# Substitutions in a minibinder against a bacterial DUF3052 protein

A lone arginine stands among the aspartates, glutamates and few uncharged residues of the site examined here, on a bacterial DUF3052 domain-containing protein. Nothing has been assayed: all structures and effects on binding are computed.

Target sequence: MNQTASQNAEEFGFKPGDIVQEWLWDDDVDDSVRAKIEELTGEELVDEDYDSAVDGVILWWRDGDDEDELSDTIVDAYAVLGNDGPLWVLTPKPGRPGAASSSTVQSAAQTAGMNAATPLTVSPDWNGIRLRAFGKGR

Starting 88-residue minibinder: LSEEERLELIREEILRRMEQVLREEGYDADNFERYRELSARRFRYRDRDGQRYYVNYRFKDGEYVVFFMFRDDGERQRFKFRFRLEDQ

Backbone model:
């Protein structure tokens, strides 16, 4: 059914109170995406210096179609999730530097034991692909 | 110092500290080569045996916070350290 534009943020799957860790941050990330997630959770994003299990992860991937490194990074990020929380691969849109194709993300995810959802536009320059552990909660 | 020279100082310090962390954790790794640079803040090292090390960092509150990771016999290892560049 139709949802308001503000409730399309629910597609991230983050909830109030969630601690969401961002990986591979650099100065090219989209601060509006970061701000939107913080608005949803009511918490600041934590960086890779955070030492505890987290409720969600966003992974800023701009290393192109380097499937092996992406798969390795996905496995590492999945290990910090305290439950079956959302793991998002955020990658530049097709044609922009460093973009990973959806097929690369799917292949890397499957190697890491996860399924990749259909890509979503999360900002003018970035797509997001949610990953879910294979054989785990639906 | 030029931008390029400063970047190399940062990378040399990162390598030195990564080597120190590896030794403290009981790993026998040496002769590192940076074989790939994805950005100023993200790059890859390879040791003598071909083991790959994935490195990224950010500058936060006056210091560099560095993460590196590699596979040890199929098991992922992920470490962090931080330092200040004492370039007065």
């Amino acid at each position: 059914m139709n949802q308001t534009a503000s409730q399309n943020a629910e597609e991230f799957g983050f909830k109030p109170g969630d601690i969401v860790q961002e990986w591979l941050w650099d100065d090219d990330v989209d601060d509006s995406v970061r701000a939107k997630i913080e608005e949803l959770t009511g918490e600041e994003l934590v960086d890779e210096d955070y030492d505890s299990a987290v409720d969600g992860v966003i992974l800023w991937w701009r290393d192109g179609d380097d499937e092996d490194e992406l798969s390795d990074t996905i496995v590492d990020a999945y290990a910090v999730l305290g439950n079956d929380g959302p793991l998002w691969v955020l990658t530049p849109k097709p044609g922009r530097p460093g973009a990973a194709s959806s097929s690369t993300v799917q292949s890397a995810a499957q190697t890491a034991g996860m399924n990749a959802a259909t890509p979503l536009t999360v900002s003018p320059d970035w797509n997001g692909i949610r990953l879910r552990a294979f054989g785990k909660g639906r | 110092l030029s931008e390029e020279e400063r970047l190399e100082l940062i990378r040399e310090e990162i390598l030195r500290r990564m080597e120190q962390v590896l030794r403290e954790e009981g790993y026998d790794a040496d002769n590192f080569e940076r074989y790939r640079e994805l950005s100023a803040r993200r790059f890859r090292y390879r040791d003598r045996d071909g083991q790959r090390y994935y490195v990224n960092y950010r500058f936060k509150d006056g210091e560099y916070v560095v993460f590196f990771m590699f596979r040890d016999d199929g098991e992922r290892q992920r470490f962090k350290f931080r330092f200040r560049l004492e370039d007065q």

Each variant is made from, and compared with, the best design so far, called the baseline. Residues belong to the binder unless assigned to the target.

## Asn56 to Asp

The Asn56 to Asp variant is predicted to bind less avidly than the baseline. It adds negative charge to strand 3, but neither it nor the starting design docks reliably, so no contact explains the decline.

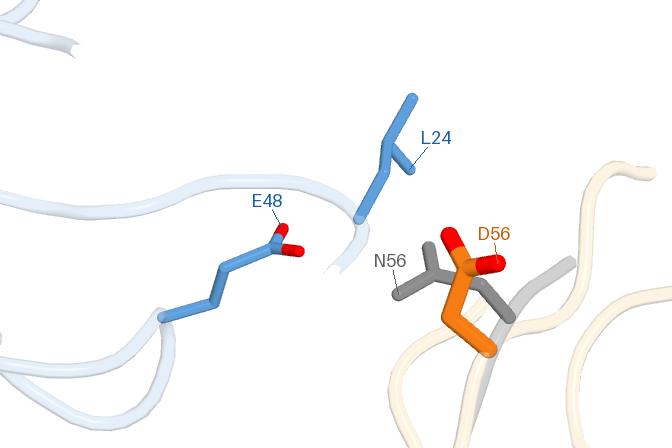
Asn56 to Asp, with the old side chain gray, the new one orange and target Leu24 and Glu48 blue. Only one of the repeated predictions is pictured each time, with dashes for its possible hydrogen bonds; some don't hold up in repeat predictions, and the text doesn't count them.

## Arg36 to Gly, Lys60 to Leu and Arg82 to Glu

Together, Arg36 to Gly, Lys60 to Leu and Arg82 to Glu push predicted binding downward. Strands 1, 3 and 5 each lose positive charge, plausibly a handicap against an acidic target, although the binder's placement remains uncertain.

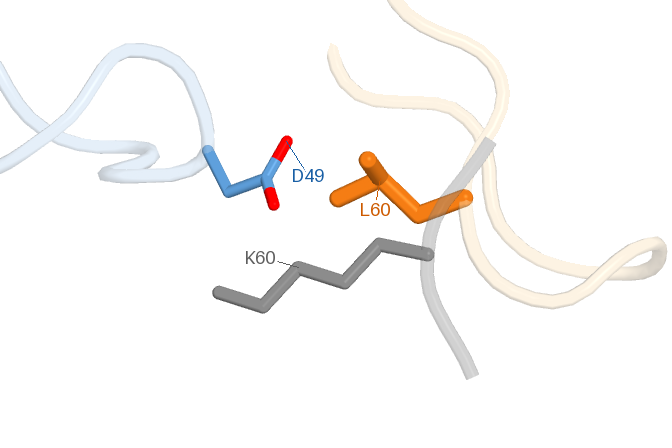
Lys60 to Leu near target Asp49, with the baseline superposed on the variant's pose.

## Phe67 to Thr

Phe67 to Thr appears unfavorable to modelled binding. A small polar side chain replaces an aromatic ring on strand 4, with no dependable complex to interpret.

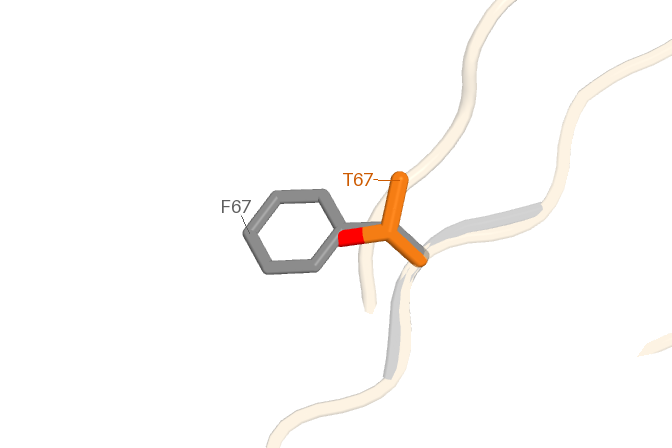
Phe67 to Thr, with the baseline superposed on the variant's pose and no target residue close enough to draw.

## Tyr35 to Ala, Arg58 to Glu and Arg71 to Met

The variant combining Tyr35 to Ala, Arg58 to Glu and Arg71 to Met is expected to bind more weakly. Strand 1 loses a ring and strands 3 and 4 lose arginines, while docking stays unresolved.

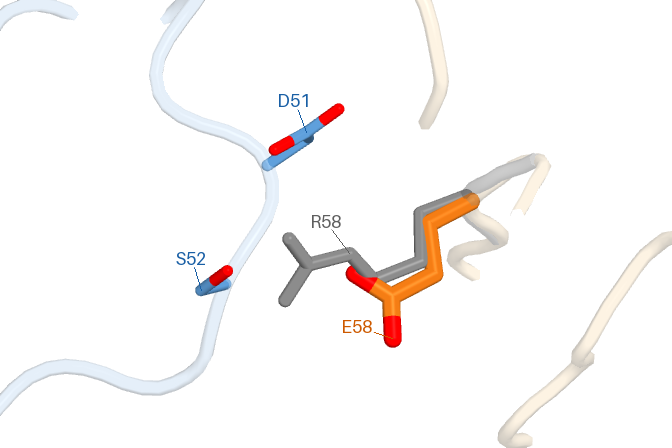
Arg58 to Glu near target Asp51 and Ser52, with the baseline superposed on the variant's pose.

## Arg78 to His

Arg78 to His lowers computed binding. Histidine is mostly neutral, so strand 5 may miss the charge, though no reliable geometry supports this.

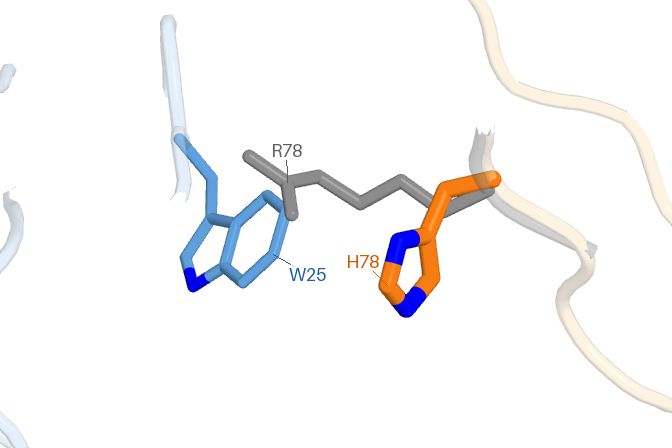
Arg78 to His near target Trp25, with the baseline superposed on the variant's pose.

## Arg36 to Pro, Arg58 to Lys and Phe67 to Leu

Arg36 to Pro, Arg58 to Lys and Phe67 to Leu seem jointly detrimental to predicted binding. Proline could disturb strand 1, but the placement is uncertain and the effects cannot be separated.

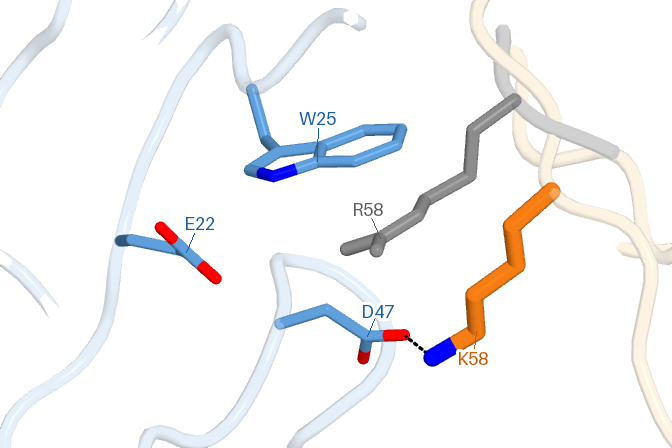
Arg58 to Lys near target Glu22, Trp25 and Asp47.

## Arg78 to Phe

The Arg78 to Phe variant is predicted to bind less tightly and still lacks a trustworthy pose. As with histidine, lost charge is a possible cause. The starting design remains the baseline.

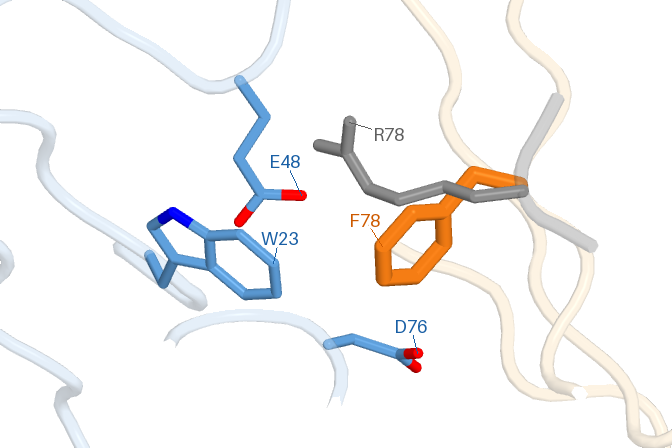
Arg78 to Phe near target Trp23, Glu48 and Asp76.

## Gln51 to Arg, Met69 to Arg and Glu75 to Arg

Gln51 to Arg, Met69 to Arg and Glu75 to Arg push predicted binding sharply upward, and all three enter the baseline. The complex is now well defined, with Arg69 on strand 4 forming a salt bridge to target Glu69. Arg51 on strand 3 and Arg75 on strand 5 have no persistent partner, but may strengthen long-range attraction to the acidic surface. No single substitution can be credited.

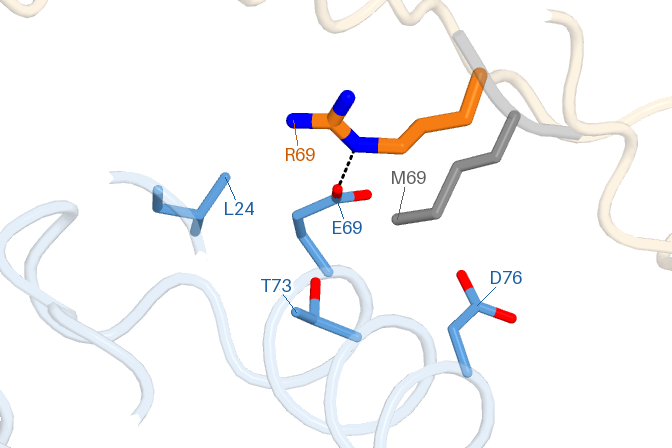
Met69 to Arg near target Leu24, Glu69, Thr73 and Asp76.

## Arg76 to Tyr

Arg76 to Tyr appears highly unfavorable to modelled binding. On strand 5, arginine bridges to Glu69, Asp72 and Asp76 of a target helix, whereas neutral tyrosine only grazes target Asp76. Binder residues 39 to 41 also lose contacts with target Asp26. New salt bridges, from Arg42 to target Asp26 and Lys80 to target Asp51, apparently cannot compensate.

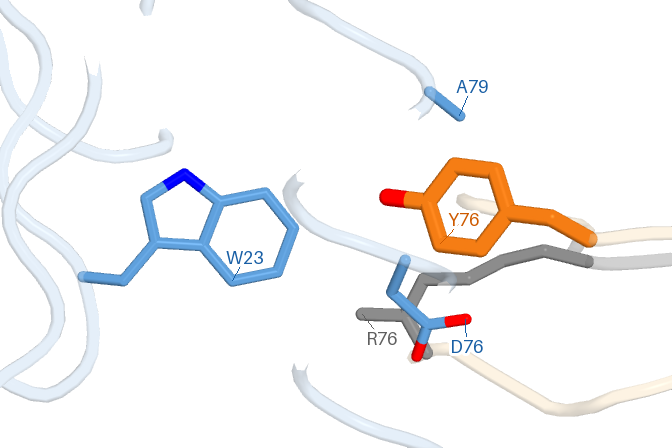
Arg76 to Tyr near target Trp23, Asp76 and Ala79, with the baseline superposed on the variant's pose.

## Arg71 to Tyr

The Arg71 to Tyr variant is expected to bind far less avidly. Strand 4 loses its salt bridge to target Asp72, and the ring merely brushes that helix. The binder shifts, pairing Arg36 and Arg44 with target acids but losing the contacts of residues 39 to 41 with target Asp26. Arg71 may therefore help set the orientation.

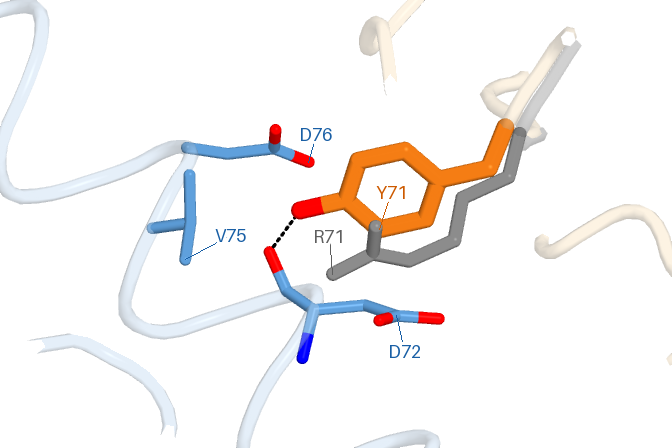
Arg71 to Tyr near target Asp72, Val75 and Asp76, with the baseline superposed on the variant's pose.

## Lys80 to Phe

Lys80 to Phe drives computed binding steeply down. Strand 5 trades a salt bridge with target Asp49 for a ring resting against target Glu48 and Asp49, probably a poor match for carboxylates. The binder moves, and Arg42 gains acidic partners while residues 38 to 40 lose contacts.

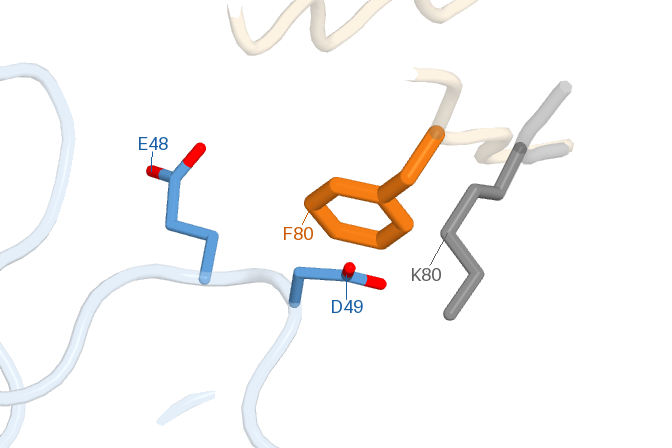
Lys80 to Phe near target Glu48 and Asp49.

## Lys60 to Asn, Phe67 to Asn and Arg76 to Tyr

Lys60 to Asn, Phe67 to Asn and Arg76 to Tyr seem severely detrimental to predicted binding, and the docking becomes unreliable. In the baseline, Lys60 pairs with target Asp47 and Asp49, and Phe67 lies against target Glu48 and Asp49. Since Tyr76 is very costly alone, the asparagines' share is unknown.

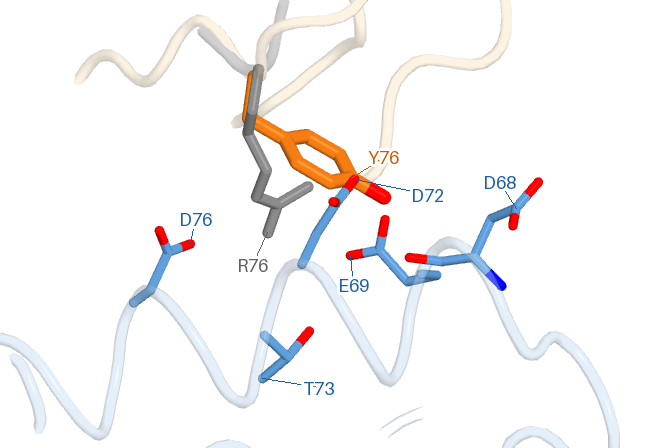
Arg76 to Tyr near target Glu69, Asp72 and Asp76, with the variant superposed on the baseline's pose.

## Ala40 to Arg

The Ala40 to Arg variant is predicted to bind more avidly and becomes the baseline. This loop position keeps its backbone hydrogen bond to target Asp26, while the longer, charged side chain reaches target Asp27. The added salt bridge probably accounts for the gain.

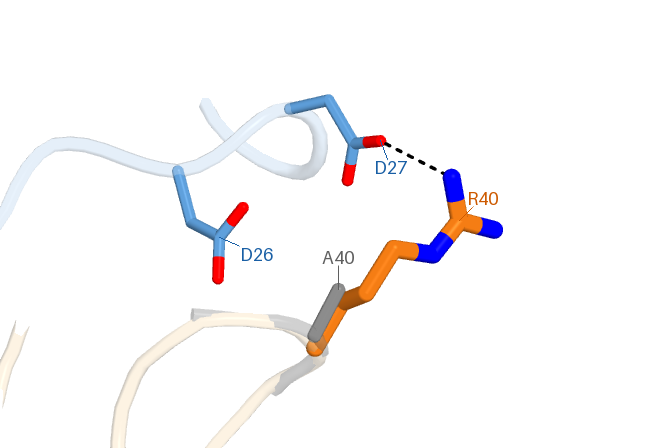
Ala40 to Arg near target Asp26 and Asp27.

## Arg41 to Lys

Arg41 to Lys greatly reduces modelled binding. Lysine preserves this loop residue's backbone hydrogen bond to target Asp26 and its salt bridges to target Asp26 and Asp27. It also touches target Trp25, and Arg44 gains a bridge to target Asp63. These contacts do not explain the loss.

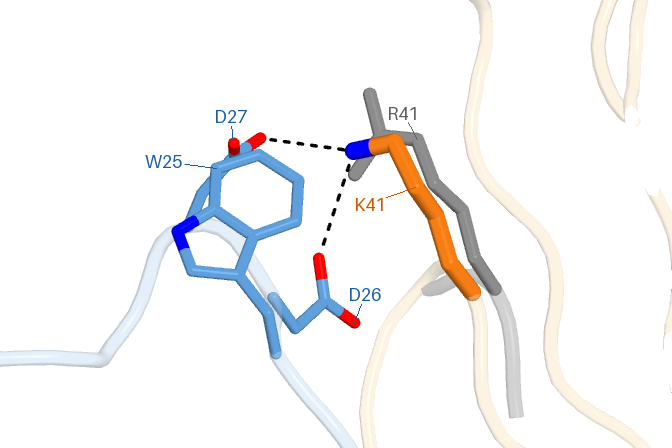
Arg41 to Lys near target Trp25, Asp26 and Asp27.

## Arg42 to Asp

Arg42 to Asp appears favorable to predicted binding and is carried forward. On strand 2, Arg42 pairs with target Asp63 but presses against target Arg62, the site's lone arginine. Aspartate forms a salt bridge with that arginine, plausibly turning repulsion into attraction. Arg36 now engages target Asp63, Leu38 and Ser39 settle against target Arg62, and Arg58 no longer lies near the like charge of target Arg34.

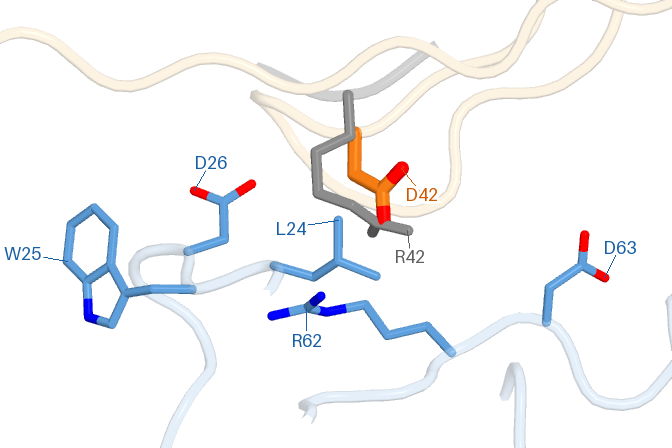
Arg42 to Asp near target Leu24, Asp26, Arg62 and Asp63.

## Ser39 to Asn, Asn56 to Arg and Arg76 to Tyr

The variant with Ser39 to Asn, Asn56 to Arg and Arg76 to Tyr is expected to bind far more weakly and has no dependable placement. In the baseline, Ser39 hydrogen-bonds to target Asp26 and Asn56 to target Glu48. Disturbing these may matter, but Tyr76 could explain much of the decline.

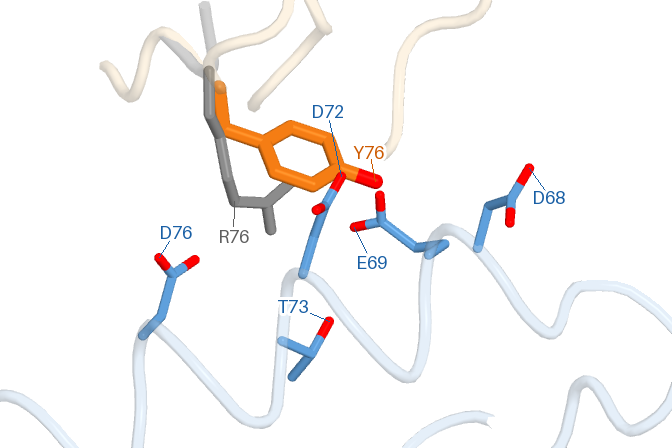
Arg76 to Tyr near target Glu69, Asp72 and Asp76, with this variant overlaid on the baseline's pose.

## Arg76 to Asn

Arg76 to Asn pushes computed binding downward. The short, neutral amide still contacts target Asp72 but loses the salt bridges to the helix, and Arg78 stops resting against target Asp76. Together with the tyrosine result, this suggests that position 76 needs positive charge.

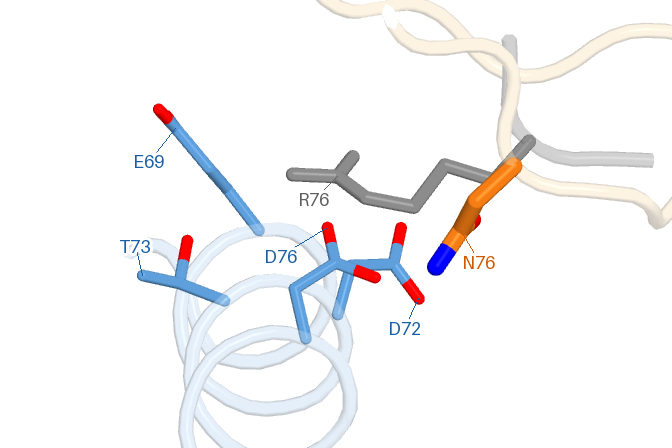
Arg76 to Asn near target Glu69, Asp72, Thr73 and Asp76.

## Arg41 to Tyr, Arg58 to Tyr and Val65 to Tyr

Arg41 to Tyr, Arg58 to Tyr and Val65 to Tyr seem strongly unfavorable to modelled binding, leaving no well-defined complex. In the baseline, Arg41 pairs with target Asp26 and Asp27, Arg58 bridges to target Glu48 and hydrogen-bonds to the backbone of target Glu22, and Val65 touches target Asp49. Lost charge and added bulk could both contribute.

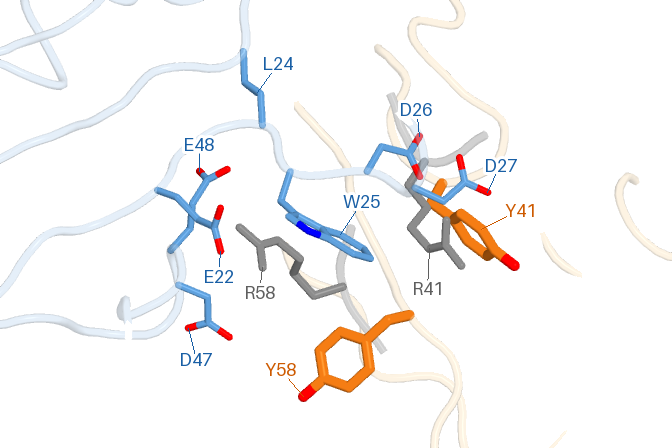
Arg58 to Tyr and Arg41 to Tyr near target Glu22, Trp25, Asp26, Asp27, Asp47 and Glu48.

## The final design and what the target favors

The best design carries Ala40 to Arg, Arg42 to Asp, Gln51 to Arg, Met69 to Arg and Glu75 to Arg. It ranks far above the start in predicted binding, with a confidently modelled interface.

Final sequence: LSEEERLELIREEILRRMEQVLREEGYDADNFERYRELSRRDFRYRDRDGRRYYVNYRFKDGEYVVFFRFRDDGRRQRFKFRFRLEDQ

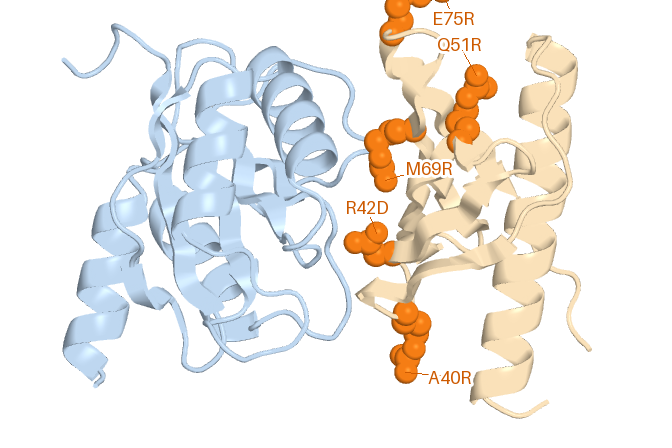
The final complex, with the target pale blue, the binder pale orange and side chains that differ from the start as orange spheres.

The predictions favor a broadly basic binder surface that meets several acidic patches. Arginines at 69, 71, 76 and 78 face the target helix bearing Glu69, Asp72 and Asp76. Arg58, Lys60, Lys80 and Arg82 engage the target loop from Asp47 to Asp49, supported by packing from Val65 and Phe67. Arginines at 40 and 41 hold target Asp26 and Asp27, while Arg36, Arg44 and Arg52 cover target Asp63 and Asp66. The exception is position 42, where aspartate is preferred opposite target Arg62.

The predictions disfavor aromatic replacements for the basic residues at 71, 76 and 80, a short neutral side chain at 76, and even lysine at 41. Positive charge is thus expected to help against the target's acids, but not directly opposite the site's one arginine.